Computational notebook: a nanobody against a halobacterial output domain

The target is the halobacterial output domain-containing protein from Halorussus, possibly one domain of a longer chain. The binder is a nanobody, and both chains are numbered sequentially as shown.

Target sequence: MRVSRTALGDDDRISTRIVTAVADAEGIPPTEVTPPLYRVVDPDALNQLFETKWAASEDGPHVSFTYCGYEVTVKGAGDIVVRAADDSDQERVV
Starting nanobody sequence: QVQLVESGGGLVQPGGSLRLSCAASGFTFSDYFMYWVRQAPGKGPEWLSHMSPSGGTAKYTDSVKGRFTISRDNAKNTLYLQMNSLKPDDTAVYYCVAHDIVYPDRLYWGQGTQVTVSS

Here is the predicted structure of the unmutated complex.
Amino acid sequence: MRVSRTALGDDDRISTRIVTAVADAEGIPPTEVTPPLYRVVDPDALNQLFETKWAASEDGPHVSFTYCGYEVTVKGAGDIVVRAADDSDQERVV
Amino acid sequence: QVQLVESGGGLVQPGGSLRLSCAASGFTFSDYFMYWVRQAPGKGPEWLSHMSPSGGTAKYTDSVKGRFTISRDNAKNTLYLQMNSLKPDDTAVYYCVAHDIVYPDRLYWGQGTQVTVSS
Repeated sequence: MRVSRTALGDDDRISTRIVTAVADAEGIPPTEVTPPLYRVVDPDALNQLFETKWAASEDGPHVSFTYCGYEVTVKGAGDIVVRAADDSDQERVV
Repeated sequence: QVQLVESGGGLVQPGGSLRLSCAASGFTFSDYFMYWVRQAPGKGPEWLSHMSPSGGTAKYTDSVKGRFTISRDNAKNTLYLQMNSLKPDDTAVYYCVAHDIVYPDRLYWGQGTQVTVSS
């Protein structure tokens, strides 16, 4: 089970960090991740949500979704956890 | 509109050093992965190195690891490649490439700068 927390760490957009975390979990370059994140969630909306002042607190936003066969959770001050689904998950090519 | 302009290439002796620059405009530089790619005559492109948008992560191909250093200055919208211990096999046109992995159809190439390593 692969977990990626703040791999880019610091100041990159949440959307960039999600795609990069999935790339790391897949062991591929970020440019090769498919499908694009916008097919699953609105990247601009995610970025805006986690830029709010309340996002840094324990009461801040909590977003979960499936992307590229991983369960992606974003919470707190932009903590990102990427967990592989069961071995039965299927990669979809778009 | 979108421009990537490489500079700093030239003729250098084996063992020498060069520093390449890539000036970017027309897009939000700090949102893009940046790459150095080279193409020698009669060969396919070789993707040498990339750097994450914030500069927190850098990767290199084995042929340049330890000799080349990628860096970026997001305040100046500029990407750099420091090339040390140059070899004749490093002779190529060097390209700067920008890619937004969130909107992946946004991929841009520079015009290239020639590097020639020769006695």

All structures and outcomes below are computed, not measured, so whether any of these designs really binds is unknown.

The site combines an acidic loop, helix surfaces and several prolines. In the starting model, the nanobody's CDR1 places Phe33 on target Pro30 and pairs Asp31 with target Arg13. In CDR2, Pro53 rests on target Thr16, while Ser54 hydrogen-bonds to target Asp12. CDR3 covers the most ground: Ile101 lies against target Val19, Pro30 and Thr31, Val102 reaches target Ser15 and Pro43, Tyr103 meets target Tyr38 and Asp44, and Pro104 touches target Pro36. Asp100 forms a second salt bridge with target Arg13.

1. This design has methionine in place of Tyr103, in CDR3. It is expected to reduce affinity greatly, so the starting design remains the best design so far. Tyr103 packs against target Tyr38 and hydrogen-bonds to target Asp44. The model with Met103 settles on no reliable placement, leaving no new contacts to read. Methionine is greasy and cannot offer Asp44 a side-chain hydrogen bond, which may be part of the problem.

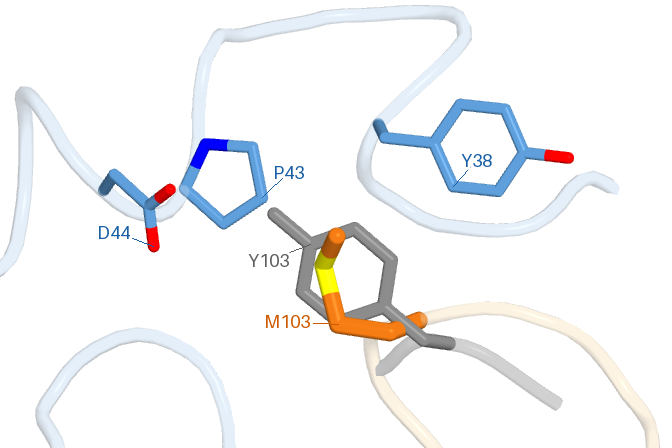
Methionine in place of Tyr103, with target Tyr38, Pro43 and Asp44; the old side chain is gray, the new one orange and the target blue. Only one of the repeated predictions is pictured each time, with dashes for its possible hydrogen bonds; the description keeps to bonds found in a majority of the models.

2. Next comes threonine in place of Pro104, the neighboring CDR3 position. Predicted binding is much improved, and this becomes the best design so far. Thr104 itself makes only slight contact with target Pro36, where Pro104 had packed. The changes lie elsewhere: Phe33 now also reaches target Thr16, Tyr35 hydrogen-bonds to the backbone of target Thr31, and His50 meets target Pro30. Both salt bridges to target Arg13 disappear. The gain probably comes through the rest of the interface rather than through Thr104's own contacts.

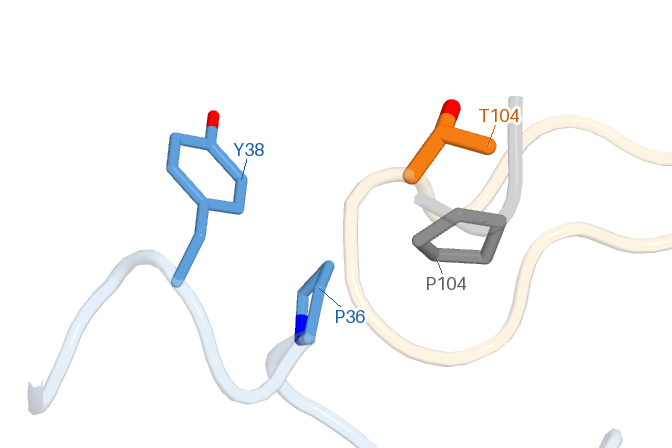
Threonine in place of Pro104, beside target Pro36 and Tyr38.

3. Here glutamine takes the place of Tyr103. The design ranks worse, and the threonine-104 design stays the best design so far. Tyr103 packs on target Tyr38 and Pro43 and hydrogen-bonds to target Asp44; Gln103 only grazes Tyr38, Pro43 and Pro36, with no hydrogen bond to Asp44. His50 also loses its contact with target Pro30. Glutamine is polar but lacks an aromatic ring, which may explain the thinner packing.

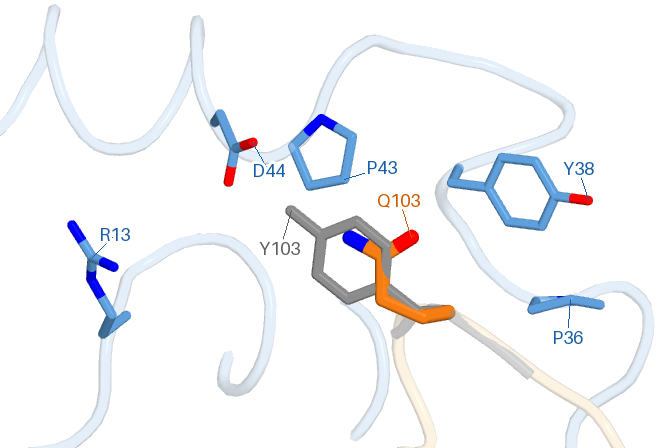
Glutamine in place of Tyr103, with target Arg13, Pro36, Tyr38, Pro43 and Asp44.

4. Valine in place of Ile101, in the middle of CDR3, leaves predicted binding unchanged, and the best design so far is kept. Ile101 packs on target Val19 and Pro30, and Val101 does the same. The two side chains are both apolar and similar in shape, so the smaller one apparently still fills this spot well enough.

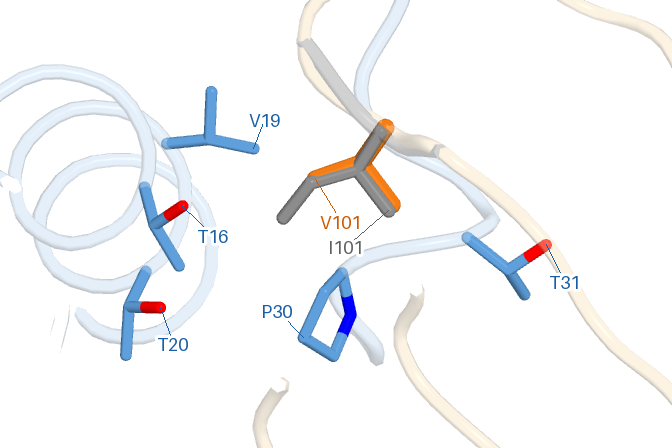
Valine in place of Ile101, against target Thr16, Val19, Thr20, Pro30 and Thr31.

5. With lysine in place of Tyr103, computed binding neither rises nor falls appreciably. The design is not carried forward. Lys103 gives up the packing on target Tyr38 but keeps Pro43, and it exchanges the hydrogen bond with target Asp44 for a salt bridge. Its positive charge suits the acidic Asp44, which plausibly makes up for the lost aromatic ring.

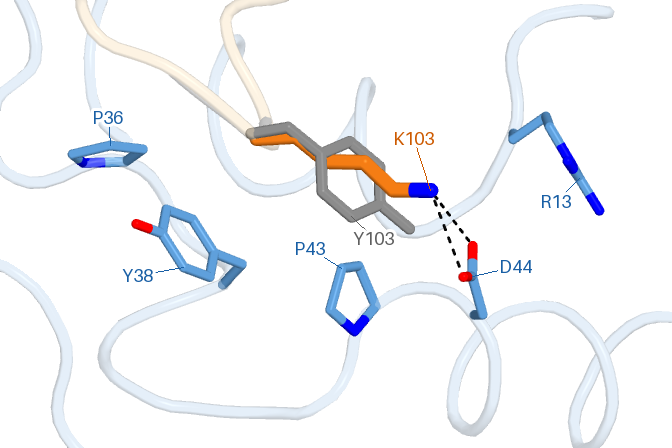
Lysine in place of Tyr103, with target Arg13, Pro36, Tyr38, Pro43 and Asp44.

6. Arginine in place of Pro53, in CDR2, is expected to reduce affinity greatly; the best design so far does not change. Pro53 sits on target Thr16, whereas Arg53 lies against target Arg13, a residue of the same charge. Ser52 and Ser54 lose their hydrogen bonds to target Asp12, including the one from Ser54's backbone. New contacts from Phe33 to target Thr20 and from Val102 to target Thr16 do not make up for this. Repulsion between the two arginines is a likely contributor.

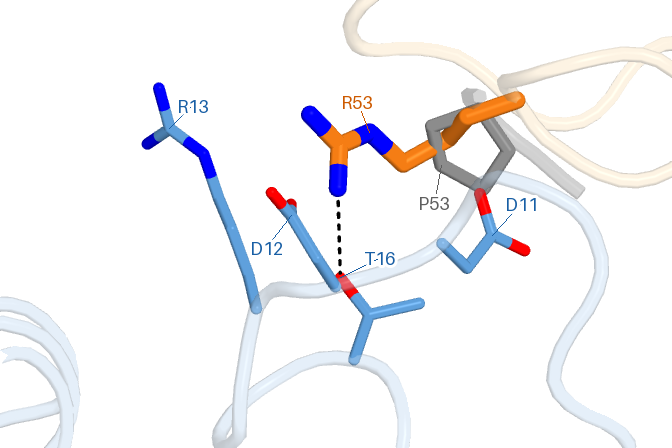
Arginine in place of Pro53, near target Asp11, Asp12, Arg13 and Thr16.

7. Three substitutions arrive together: histidine in place of Asp31, leucine in place of Val102 and phenylalanine in place of Thr104. Predicted affinity falls sharply, and the set is dropped. Beforehand, Asp31 has no steady partner on the target, Val102 packs on target Ser15 and Pro43 while its backbone pairs with that of Leu37 and Tyr38, and Thr104 lightly meets Pro36. Afterward the model gives no dependable placement for any of the three. Nothing here shows which substitution is responsible.

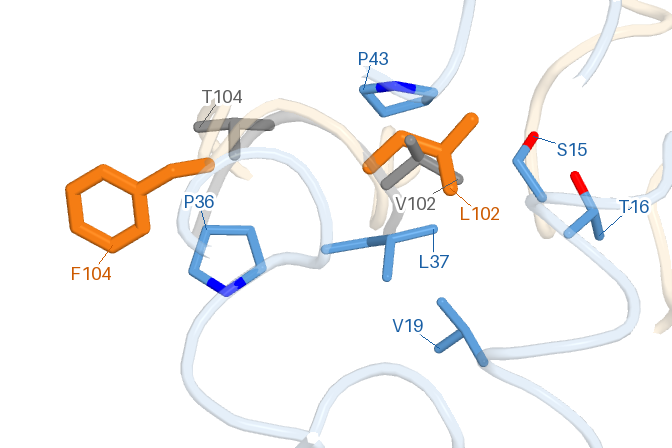
Leucine in place of Val102 and phenylalanine in place of Thr104, with target Ser15, Thr16, Val19, Pro36, Leu37 and Pro43.

8. Leucine in place of Ile101 ranks far worse, so the best design so far stands. The packing of Ile101 on target Val19 and Pro30 has no trustworthy counterpart in the new model. Leucine is as large and as greasy as isoleucine, but it branches farther from the backbone. Since valine is tolerated here, shape may matter more than bulk.

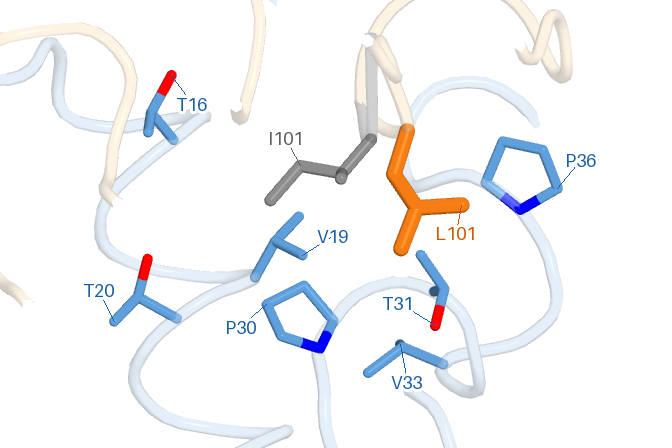
Leucine in place of Ile101, with target Thr16, Val19, Thr20, Pro30, Thr31, Val33 and Pro36.

9. Asparagine in place of Ser54, in CDR2, greatly reduces predicted binding, and it is not kept. Ser54 packs on target Asp11 and Asp12 and hydrogen-bonds to Asp12 through both its backbone and its side chain. Asn54 retains the packing and the backbone bond but loses the side-chain one. Val102 gains a contact with target Leu37. The missing side-chain hydrogen bond is the clearest candidate for the drop.

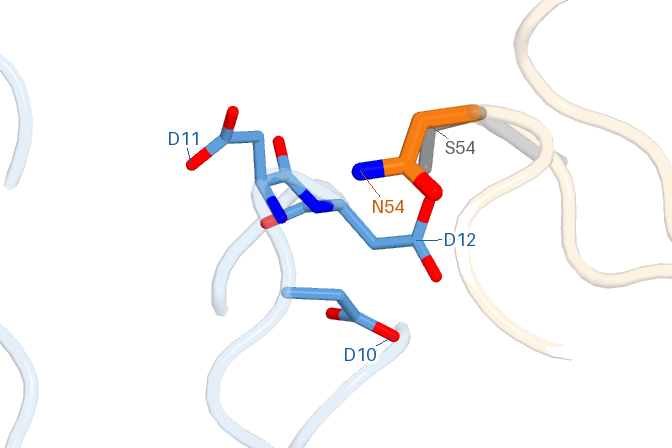
Asparagine in place of Ser54, facing target Asp10, Asp11 and Asp12.

10. Aspartate in place of Phe33, in CDR1, is predicted to weaken binding severely, leaving the best design so far as it was. Phe33 packs on target Thr16 and Pro30; with Asp33, no convincing pose emerges. A charged side chain is a poor substitute for an aromatic ring against proline, which probably counts against it.

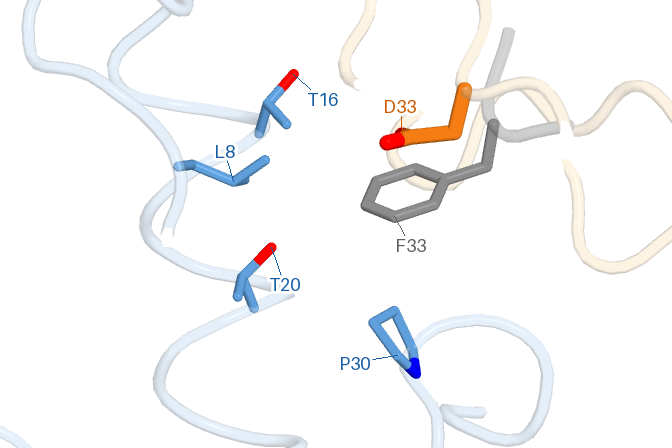
Aspartate in place of Phe33, with target Leu8, Thr16, Thr20 and Pro30.

11. Tryptophan in place of Phe33 also sends computed binding far down, and the design is set aside. The ring of Phe33 rests on target Thr16 and Pro30, but the model finds no reliable home for Trp33. Tryptophan is aromatic too, so its greater size may be what this spot cannot take.

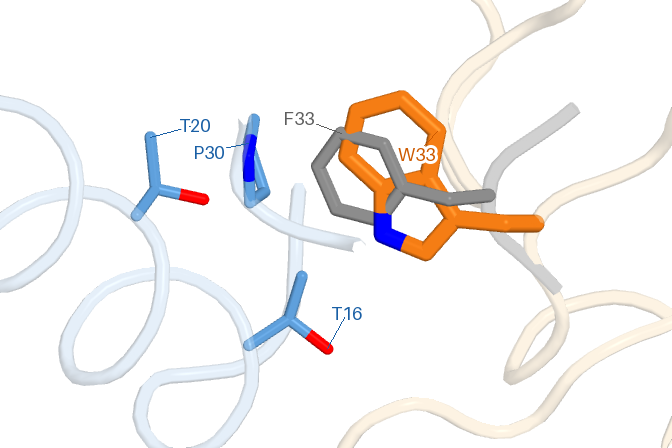
Tryptophan in place of Phe33, with target Thr16, Thr20 and Pro30.

12. This design combines serine in place of Gly56, valine in place of Ile101 and glutamine in place of Leu107. It ranks better and becomes the best design so far. Gly56 barely meets target Asp12; Ser56 packs on Asp10, and its side chain hydrogen-bonds to the backbone of Gly9 and Asp11. Gln107 adds a hydrogen bond to target Thr31, which Leu107 only brushed. Val101 keeps the packing on target Val19 and Pro30. Because that valine alone was neutral, the gain more likely involves the two new polar side chains, though their shares cannot be separated.

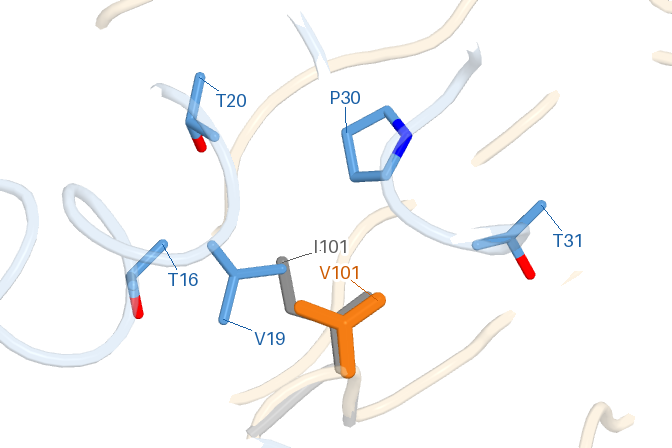
Valine in place of Ile101 within the three-part design, with target Thr16, Val19, Thr20, Pro30 and Thr31.

13. Glutamine in place of Phe33 gives about the same predicted affinity, so the best design so far is retained. Gln33 still packs on target Pro30 but trades the contact with Thr16 for a hydrogen bond to Thr20. Val102 also touches target Leu37. An uncharged polar side chain seems able to replace the ring's packing with a hydrogen bond.

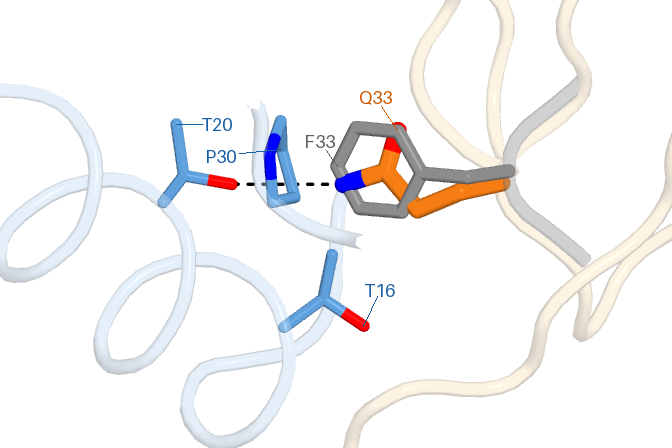
Glutamine in place of Phe33, with target Thr16, Thr20 and Pro30.

14. For threonine in place of Ser54, predicted binding is unchanged, and the substitution is not carried forward. Thr54 repeats everything Ser54 does: packing on target Asp11 and Asp12, plus backbone and side-chain hydrogen bonds to Asp12. Both residues carry a hydroxyl group, which probably explains the match.

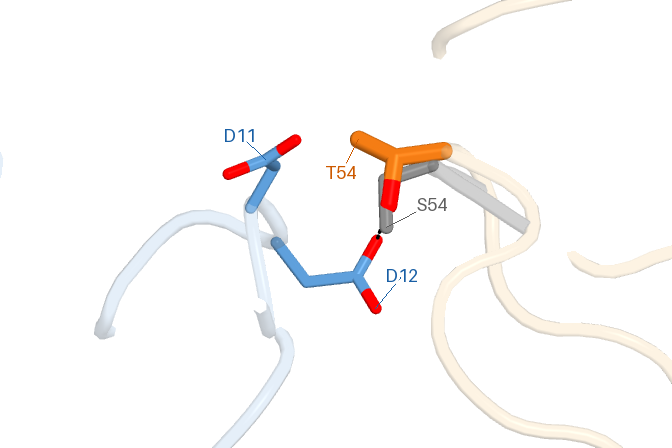
Threonine in place of Ser54, with target Asp11 and Asp12.

15. Arginine in place of Val102, in CDR3, ranks level with the best design so far and does not replace it. Val102's packing on target Ser15 and Pro43 survives, as does its backbone pairing with Leu37 and Tyr38. Arg102 adds packing on Thr16, a hydrogen bond to Ser15 and a salt bridge with Asp44, while Asp105 gains a hydrogen bond to target Thr34. The contacts do not explain why these additions bring no predicted gain.

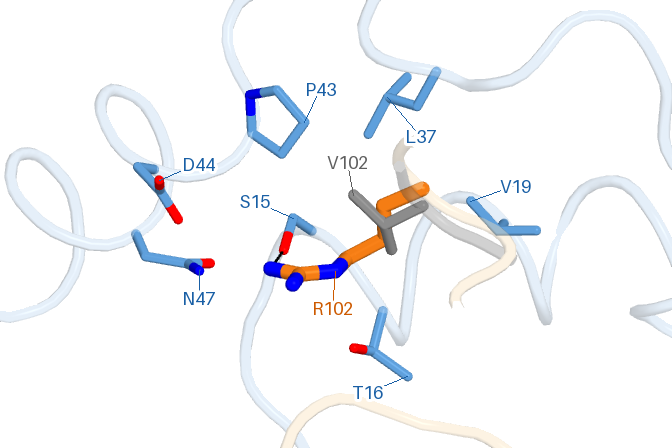
Arginine in place of Val102, with target Ser15, Thr16, Val19, Leu37, Pro43, Asp44 and Asn47.

16. Isoleucine in place of Phe33, isoleucine in place of Val101 and threonine in place of Val102 are made together. The combination is expected to reduce affinity greatly, and the best design so far remains. Ile33 still packs on target Thr16 and Pro30. Ile101 moves from Pro30 to Pro36 while keeping Val19, and its backbone pairs with Leu37. Thr102 exchanges Pro43 for Leu37 and keeps only the backbone bond to Tyr38. Ser54 no longer packs on Asp12, and Ser56 switches its hydrogen bond from Asp11's backbone to Asp12. Asp105 gains a salt bridge with target Arg39. The blame cannot be divided among the three.

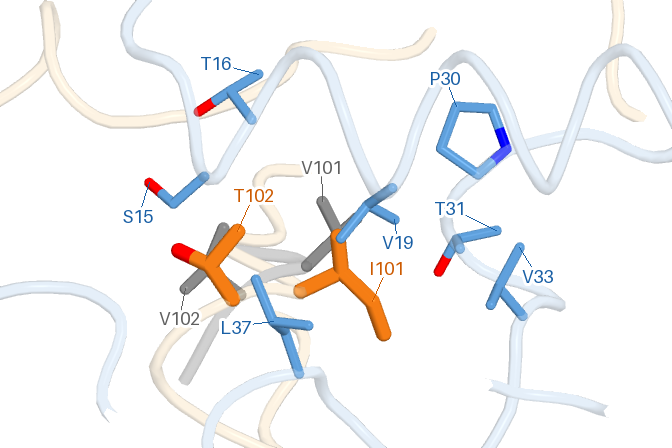
Threonine in place of Val102 and isoleucine in place of Val101, with target Ser15, Thr16, Val19, Pro30, Thr31, Val33 and Leu37.

17. Leucine in place of Tyr35, in CDR1, is expected to enhance affinity, and it becomes the best design so far. Leu35 keeps Tyr35's packing on target Thr31 but loses the hydrogen bond to that residue's backbone. Val101 now touches Thr31 as well, while His99 and Gln107 give up their hydrogen bonds to it. With more polar contacts lost than packing gained, the contacts do not account for the improvement.

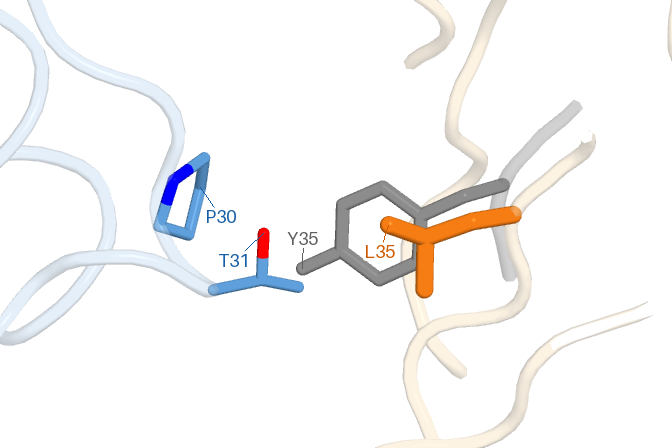
Leucine in place of Tyr35, with target Pro30 and Thr31.

18. Phenylalanine in place of Pro53 ranks far worse, and the best design so far is unchanged. Pro53's packing on target Thr16 gives way to a model without a dependable pose. Phenylalanine is apolar but much bulkier than proline, so size is a plausible obstacle.

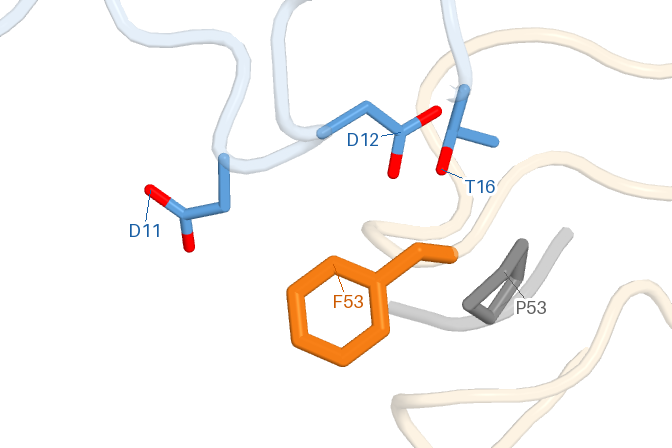
Phenylalanine in place of Pro53, with target Asp11, Asp12 and Thr16.

The overall best is the leucine-35 design, which also carries Ser56, Val101, Thr104 and Gln107. It ranks far better than the starting design, and its interface is modelled with confidence.

Final nanobody sequence: QVQLVESGGGLVQPGGSLRLSCAASGFTFSDYFMLWVRQAPGKGPEWLSHMSPSGSTAKYTDSVKGRFTISRDNAKNTLYLQMNSLKPDDTAVYYCVAHDVVYTDRQYWGQGTQVTVSS

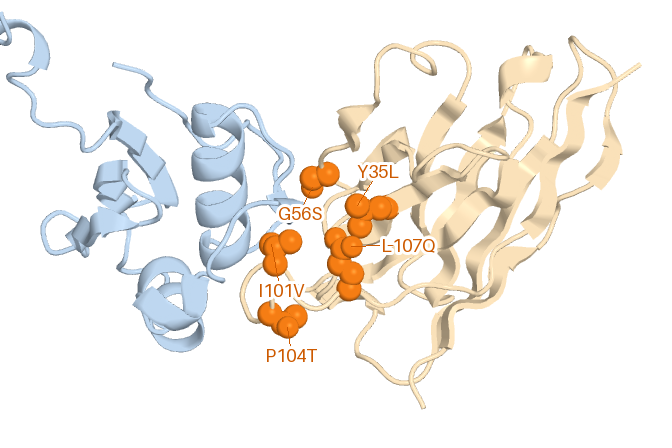
The whole final complex, with the target in pale blue, the nanobody in pale orange and the side chains that differ from the start as orange spheres.

What this target wants, as far as the predictions favor it, is a nanobody that satisfies the acidic loop while packing neatly on the nearby helices and prolines. At position 54, a small hydroxyl side chain, serine or threonine, suits target Asp12; asparagine is disfavored. Position 53 favors compact proline on Thr16 over arginine or phenylalanine. At 33, phenylalanine and glutamine are both acceptable near Pro30, while aspartate and tryptophan are not; isoleucine failed only in company, so its own effect is open.

In CDR3, position 101 favors valine or isoleucine over leucine against Val19. Position 103 needs a side chain that can engage Asp44 and keep some packing: tyrosine or lysine, rather than methionine or glutamine. Valine and arginine serve equally at 102, while leucine and threonine there were tried only within losing combinations. Threonine is favored over proline at 104, and leucine over tyrosine at 35, although direct contacts explain neither preference well. Ser56 and Gln107 look useful near the acidic loop and Thr31, but they arrived together, and Gln107's hydrogen bond is absent from the final model. That model also shows Lys59 paired with target Asp24 and His50 on Pro29 and Pro30, contacts worth preserving even though no substitution tests them.